Fitting a minibinder to a peptidyl-prolyl cis-trans isomerase

This site on a peptidyl-prolyl cis-trans isomerase mixes greasy leucines and phenylalanines with charged side chains and exposed backbone. A binder must cover the nonpolar surface without leaving polar groups stranded. Ours has 75 residues, forming three helices and an N-terminal loop.

Target sequence: MEIKEKDFIEVNFTGKTQDGETFDSTLKEELDKIDPADGNKINPKPFIFCVGKDMFLKSLDKFLIGKEIGKKYSVKLKPEEAFGKRSPSLIQRVPIRLFHEQKIKPIMGTTLNFDGRIGKILIVSGGRVMVDFNHLLAGKDVQYEIEVIRKVEDTKEKIKALTDFLFKRELEFDLREKDKKIIFKVEKPLVEFLKLFNDKFKETLDLEIETEIINEPKEFSKNLSKENSENDKKSQQSL

Starting binder: MYFNPFAKIMYAFGEFLELLKEIDEEDDKEKIYKKLKKFYKKLKKIKEQYKKVDISQKDFDIMLKELEKLMKEYQ

Folding the sequences together gives this model.
């Protein structure tokens, strides 16, 4: 069975630098080799995504089209096919006062989160801190080992893969497959957010998003869902 | 996945959702505009950091366009 663009596939993968250091994996044994920055260990799982639809590296999407289900592949990628070449423009000066304001001592060689950007401190001198904002893997050759486990056929599994990718969580929905509609049951602010992704659901699943506005559960509903799994099932899934 | 090439995009989706919730609860247009502008500037910096990563920039652009629309409404 040959992989085509728009297929949903389930894969295990491990990404390693040219030096053999694992930087990402769906396999627990491999992921455990990476020292987690916040001390949390994650229970990884196989990755489900829509091939050729902007859910993986473009180079890996291109490689996987025409490949076979149930096979293992090894792919070497140059920086421009993965995390990019290093850019001098991303090495920037940061006033030392910004560190003092947050009561952080800038230390050469450490990596910090600068309002969503990860940066490595290069030099601390003269009231300024030189920070490298290049992606940590920029300029590196990488290799991916990919096992294509199966083609995903179940539409509800596909929807959950998309919502996990977009929102890092499951959303409650009704699937009206004959009408080609997904009806998400969401609070009012999420309605406008979901509209931004209507094209993604159309392109990947041939389904249109509709929303049914729900009020956020009050304390009564929240307490019941913690203590009563039957009510959780009724409120979270109607399919 | 620790170094998922989409990790910053996925995180930005969550932040944008939280921003939309905050705006829905806020009546002060100046506060709303400041929050939108702060996130807009943050997202542009993240997009620049990821400019050469081999992923689509489409999701960054979708969020930036919506932020521009919202900033215009609250200007």
């Amino acid at each position: 069975m040959e992989i085509k663009e728009k297929d949903f596939i389930e894969v295990n993968f491990t990404g390693k630098t040219q030096d053999g250091e694992t930087f990402d994996s769906t396999l627990k044994e491999e992921l455990d080799k990476i020292d987690p920055a916040d001390g949390n260990k994650i229970n990884p799982k196989p990755f489900i995504f829509c091939v050729g639809k902007d859910m993986f590296l473009k180079s890996l999407d291109k490689f996987l089209i025409g490949k076979e289900i149930g096979k293992k592949y090894s792919v070497k990628l140059k920086p421009e096919e993965a995390f990019g070449k290093r850019s001098p423009s991303l090495i920037q000066r940061v006033p030392i006062r910004l560190f003092h304001e947050q009561k952080i001592k800038p230390i050469m060689g450490t990596t910090l989160n600068f309002d969503g950007r990860i940066g490595k401190i290069l030099i601390v001198s003269g009231g300024r801190v030189m920070v490298d904002f290049n992606h940590l893997l920029a300029g590196k050759d990488v290799q991916y080992e990919i096992e294509v486990i199966r083609k995903v056929e179940d539409t509800k599994e596909k929807i959950k893969a998309l919502t996990d990718f977009l929102f890092k969580r499951e959303l409650e929905f009704d699937l009206r497959e004959k009408d080609k509609k997904i009806i998400f049951k969401v609070e009012k602010p999420l309605v406008e957010f979901l509209k931004l992704f209507n094209d993604k659901f159309k392109e990947t699943l041939d389904l249109e998003i509709e929303t049914e506005i729900i009020n956020e559960p009050k304390e009564f509903s929240k307490n019941l869902s913690k203590e009563n799994s039957e009510n959780d099932k009724k409120s979270q899934q109607s399919l | 996945m620790y170094f998922n090439p989409f990790a910053k995009i996925m995180y930005a989706f969550g932040e944008f959702l939280e921003l939309l919730k905050e705006i829905d609860e806020e009546d002060d247009k100046e506060k709303i505009y400041k929050k939108l502008k702060k996130f807009y500037k943050k997202l542009k910096k993240i997009k620049e950091q990821y400019k050469k990563v081999d992923i689509s920039q489409k999701d960054f652009d979708i969020m930036l366009k919506e932020l521009e629309k919202l900033m215009k409404e609250y200007q």

All structures and changes in binding described here are computed, not measured. Each variant is built on and compared with the working design, the best so far, and its changes are dropped unless stated otherwise.

1. How would you characterise binding after Y2->S + D59->A? Result: Greatly impaired, by prediction. In the N-terminal loop, Y2 lies against target L31, I34 and I42, whereas serine sits by target F23 and hydrogen-bonds to target D24. Position 59, in helix 3, only grazes the target with either side chain. The binder shifts, and neither change can be blamed alone.

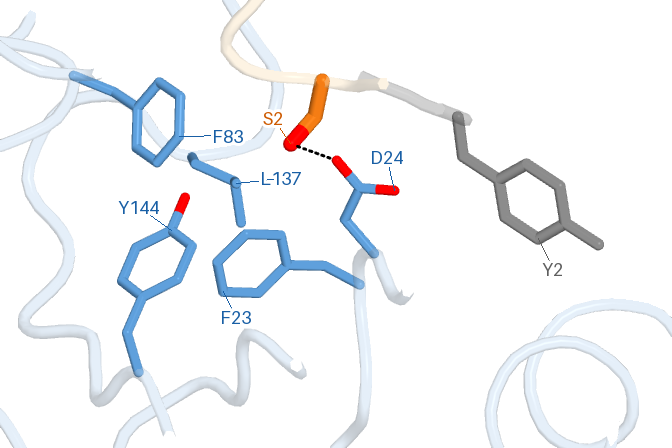
Y2->S near target F23 and D24, with the old binder laid onto the new pose, the old side chain gray, the new one orange and target residues blue. Each close-up shows one of several predicted models, with close polar atoms joined by dashes; the text follows the consensus of the predictions, so the two can differ.

2. Might Y2->L + F3->W make a weaker binder? Result: Not weaker, just equivalent in the prediction. Leucine keeps only target L31 among the tyrosine's partners. Tryptophan gives up target L136 and L137 but stays against target F23 and pairs with its backbone, which may compensate.

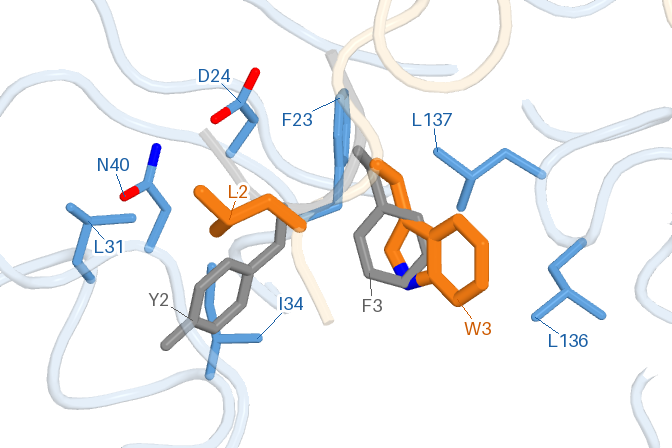
Y2->L + F3->W among target F23, L31, L136 and L137.

3. E66->K would impair recognition of the target: true? Result: Not true; predicted recognition stays steady. Both side chains reach from helix 3 to target L196, and lysine adds a salt bridge to target E192. The cost of taking both charges partly out of water may cancel the gain.

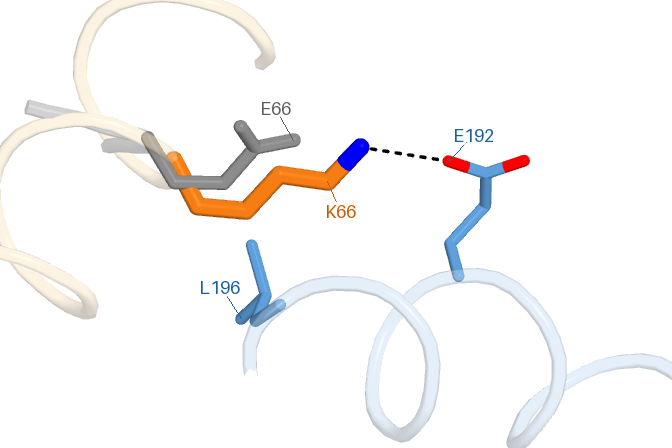
E66->K beside target E192 and L196.

4. Is the P5->A variant a stronger binder? Result: No, it is expected to bind about as well. Alanine rests on target L57 and F83 just as proline does, suggesting that this loop position needs no ring to make its small nonpolar contact.

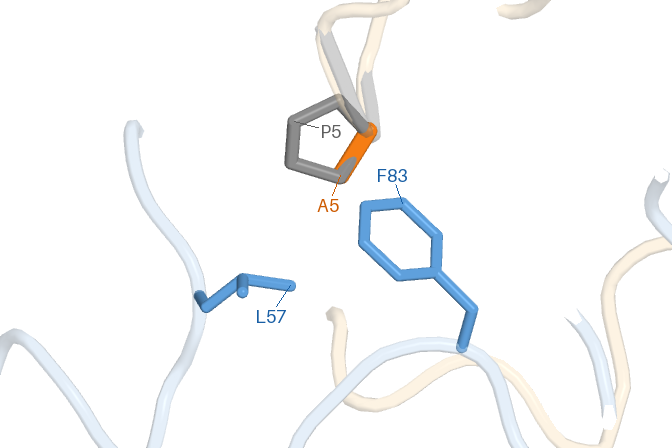
P5->A beside target L57 and F83.

5. Does F6->N favour or disfavour binding? Result: Neither, as modelled. In helix 1, phenylalanine lies against target D54, M55, F56 and F165. Asparagine keeps the F165 contact and hydrogen-bonds to the backbone of M55, perhaps making up for the lost aromatic surface.

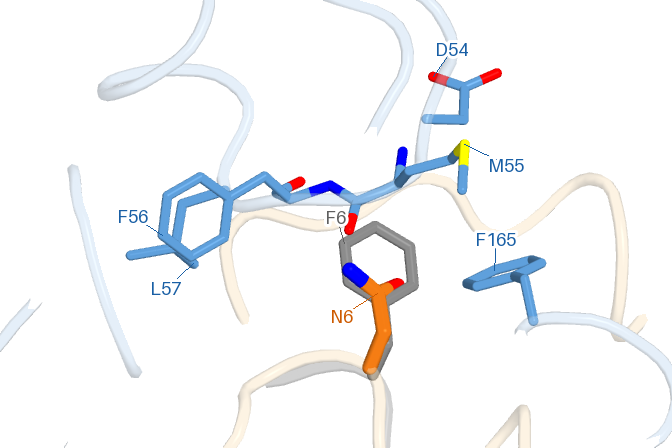
F6->N among target D54, M55, F56 and F165.

6. Could you say whether Y2->F + F3->R is favourable? Result: Its predicted effect is neutral. The two loop positions roughly exchange partners: F2 takes over target F23, L136 and L137, while R3 reaches target D24 and I34 and still touches F23. The nonpolar patch stays covered, which may explain the tolerance.

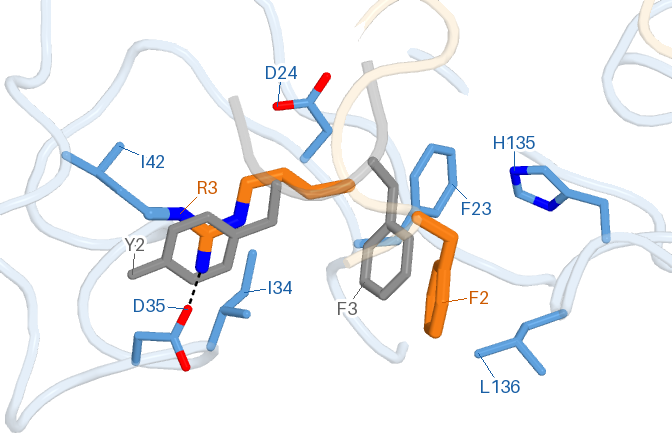
Y2->F + F3->R among target F23, D24, I34 and L136.

7. What is the binding outcome of K58->Q? Result: Predicted binding is essentially unchanged. The helix 3 lysine forms a salt bridge with target D54, which neutral glutamine hardly reaches. That ion pair appears to contribute little.

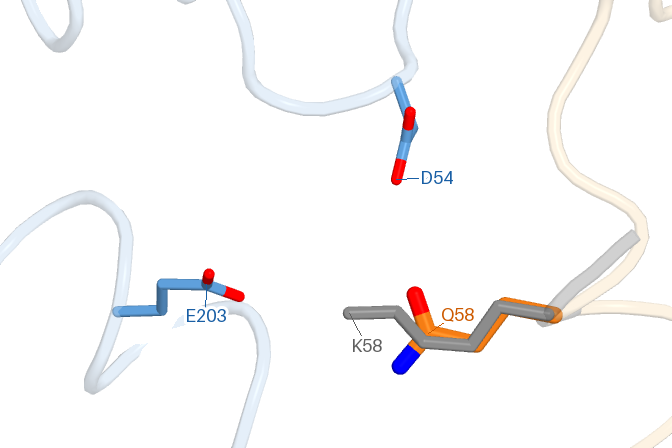
K58->Q near target D54 and E203.

8. Would V53->A weaken binding? Result: No, computed binding is equivalent. In the loop after helix 2, alanine retains target F83 but no longer reaches target H135. Elsewhere, binder E18 gains a salt bridge to target R169 while binder F13 and F16 lose some packing, so the effects may balance.

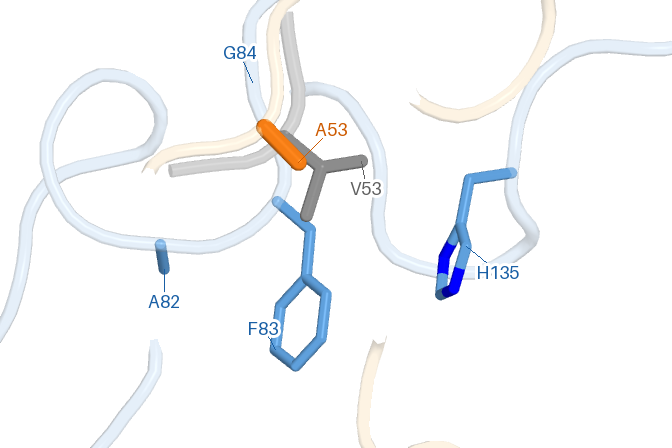
V53->A beside target F83 and H135.

9. True or false: F13->M would impair recognition. Result: False; recognition is predicted to improve. This helix 1 phenylalanine meets target L166, F193 and F197, and methionine retains L166 and F197. The contacts alone do not explain the gain, though a flexible nonpolar chain may fit among the target's rings more easily than a rigid one. F13->M enters the working design.

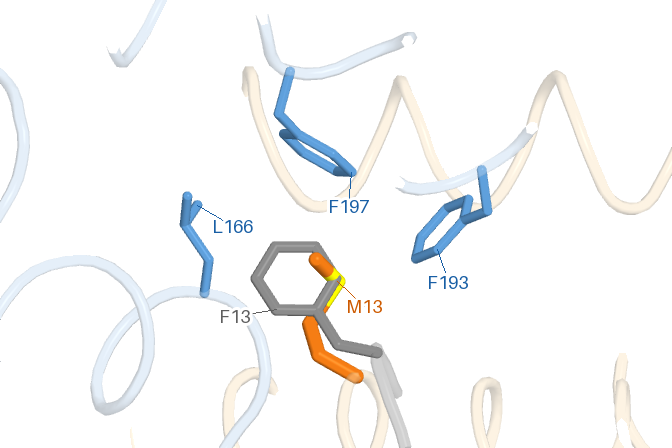
F13->M among target L166, F193 and F197.

10. Does the L17->G + E66->K variant bind more strongly? Result: No, it is a weaker binder by prediction. From helix 1, L17 touches target F167, R169, L190 and F193; glycine only skims the last two, and the binder shifts. K66 again pairs with target E192, but loses the glutamate's contact with F193. Since E66->K was neutral earlier, glycine is the likelier cause, as it removes packing and tends to loosen helices.

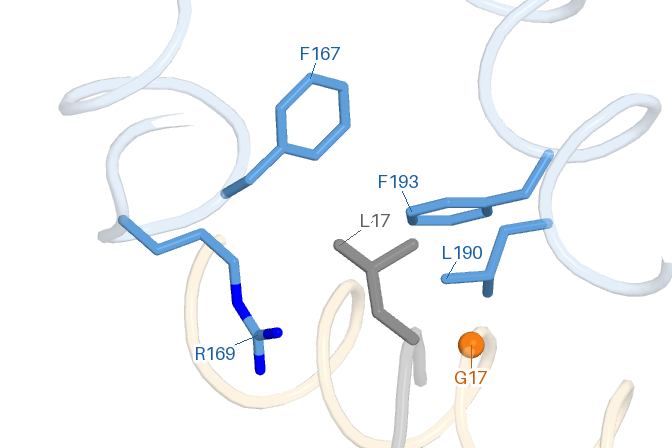
L17->G among target F167, R169, L190 and F193.

11. Does Y2->N + F3->Y help or hinder binding? Result: It does neither in the model. In the working design, Y2 touches target H135 and L136, and F3 touches target L31 and I42. Asparagine finds no lasting partner and tyrosine makes only glancing contacts, so these loop side chains seem dispensable, although binder M13 also picks up target F167 and F193.

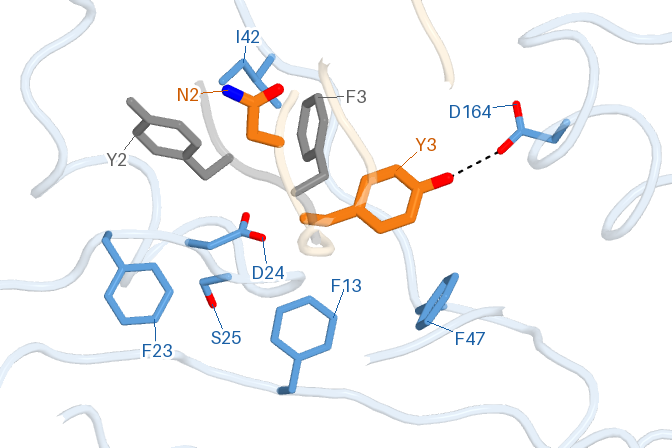
Y2->N + F3->Y near target F13, D24, S25 and I42.

12. Is M10->Q + E66->Y a favourable pair of changes? Result: Yes, favourable for predicted binding. In helix 1, glutamine keeps methionine's contact with target K168 and replaces packing against target F165 with a hydrogen bond to its backbone. Y66 keeps target F193 and L196 and hydrogen-bonds to target E192, a neighbour that glutamate would tend to repel. Both plausibly suit a partly polar surface, but their shares cannot be separated. Both join the working design.

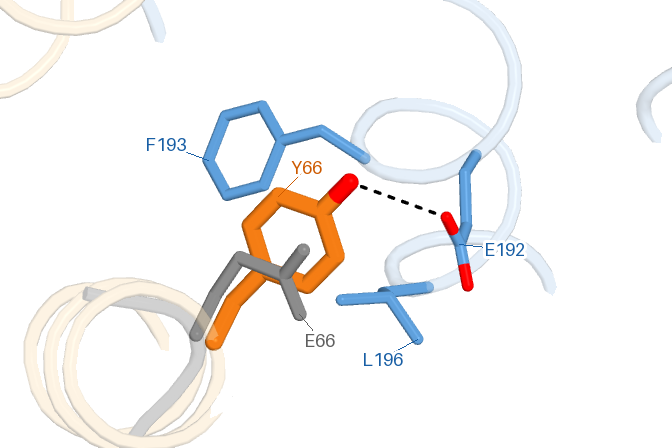
E66->Y beside target E192, F193 and L196.

13. How would you describe binding with E25->Y + K69->H? Result: About the same, as computed. Position 25 merely brushes the target's C-terminal region before and after. In helix 3, histidine loses the lysine's salt bridge to target E192, another ion pair that seems expendable.

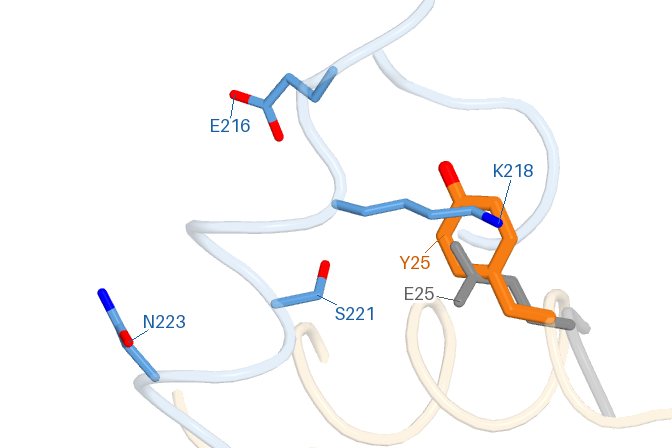
E25->Y near target E216 and S221.

14. Might N4->S make the binder weaker? Result: Not weaker; comparable binding is expected. The loop asparagine scarcely touches target D24, while the serine variant makes a backbone hydrogen bond to it. The starting design had that bond with asparagine, so it does not require serine.

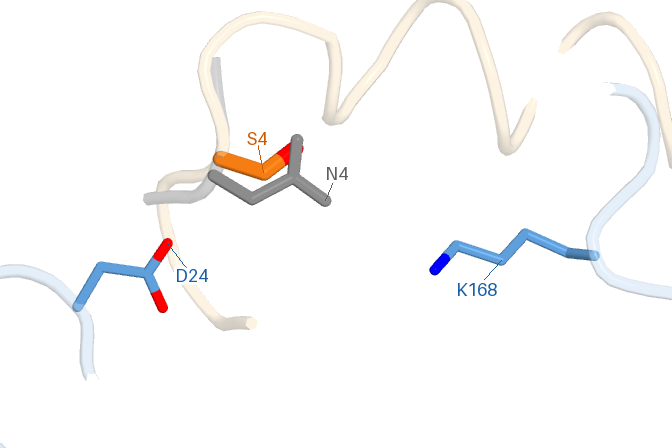
N4->S near target D24 and K168.

15. L20->A would impair recognition: true? Result: True, predicted recognition suffers. Leucine extends from helix 1 onto target L190 and F193, whereas alanine only grazes target P189 and L190. A methyl group is probably too short to cover this greasy surface.

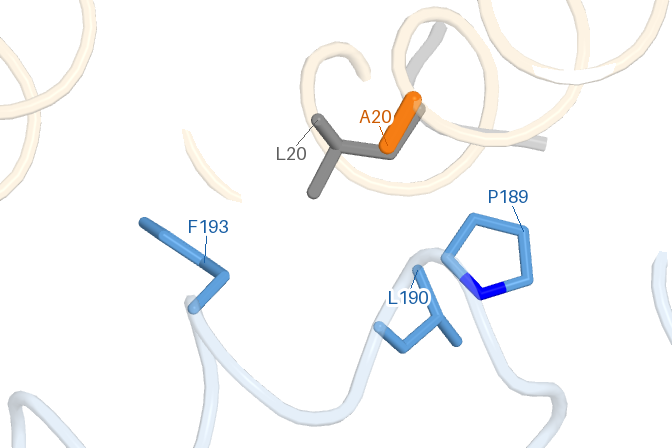
L20->A beside target P189, L190 and F193.

16. Is the Y2->F variant stronger? Result: No, modelled binding is much the same. Tyrosine now touches target D24, L31 and I34; phenylalanine keeps L31 and reaches target I42. The hydroxyl seems unnecessary.

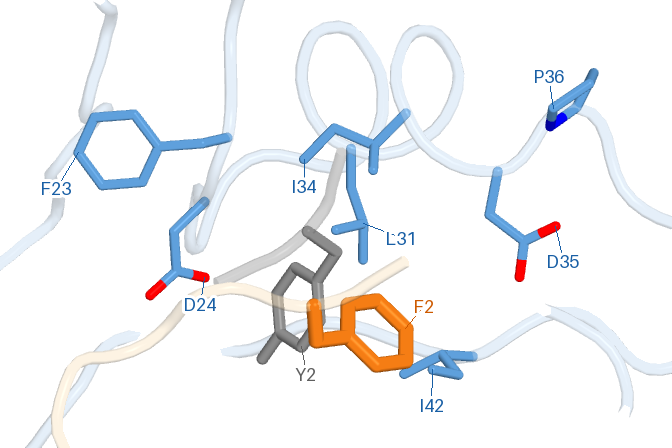
Y2->F among target D24, L31, I34 and I42.

17. Does E48->S favour or disfavour binding? Result: Neither, by prediction. The helix 2 glutamate just brushes target S89 and L90, and serine just brushes target L90 and R117. This peripheral position apparently has little to lose.

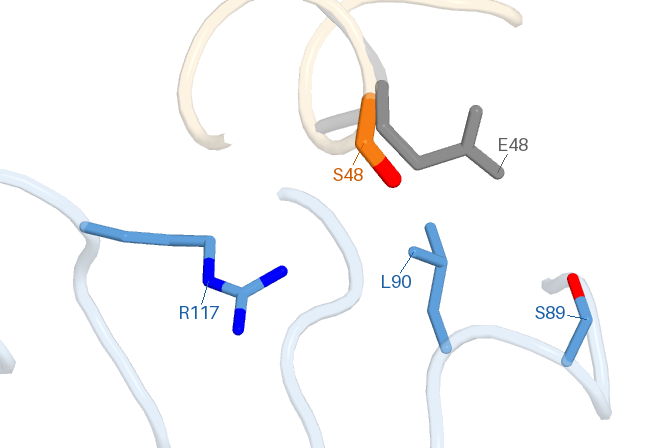
E48->S near target S89, L90 and R117.

18. Would you call F16->M + K35->L favourable? Result: Neutral for predicted binding. Methionine in helix 1 rests on target F193 as phenylalanine does, so aromatic character seems optional. Position 35, in helix 2, makes no persistent target contact as lysine or leucine.

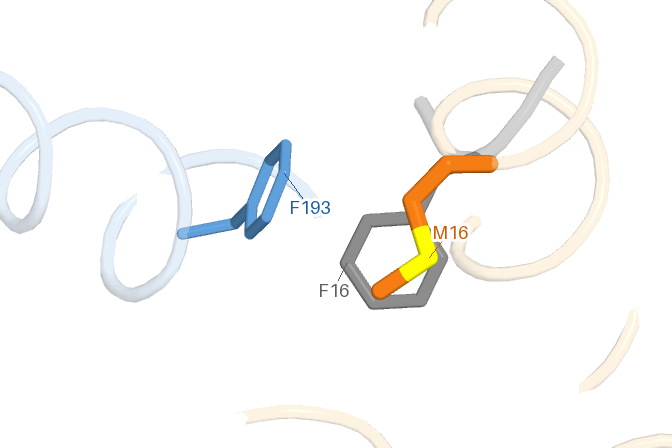
F16->M beside target F193.

The best design overall is variant 12, carrying M10->Q + F13->M + E66->Y. It is predicted to bind far better than the start, and its interface is modelled with confidence.

Final binder: MYFNPFAKIQYAMGEFLELLKEIDEEDDKEKIYKKLKKFYKKLKKIKEQYKKVDISQKDFDIMLKYLEKLMKEYQ

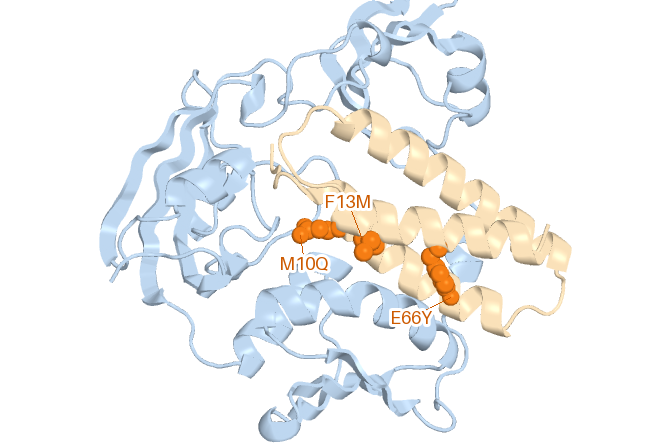
The final complex, with the target pale blue, the binder pale orange and the changed side chains as orange spheres.

The predictions favour nonpolar side chains from helix 1 on the target surface formed by F167, L190, F193 and F197: methionine over phenylalanine at binder position 13, phenylalanine or methionine at 16, and leucine at 17 and 20. Where polar groups border that surface, they favour binder Q10 and Y66 together, hydrogen-bonding to the backbone of target F165 and to target E192. Binder Q49 and D54 also hydrogen-bond to target backbone, but their importance is untested.

The binder's N-terminal loop accepts varied side chains, and individual salt bridges from binder positions 58, 66 and 69 appear to matter little. The predictions argue against shrinking binder L20, probably against shrinking L17, and strongly against combining Y2->S with D59->A.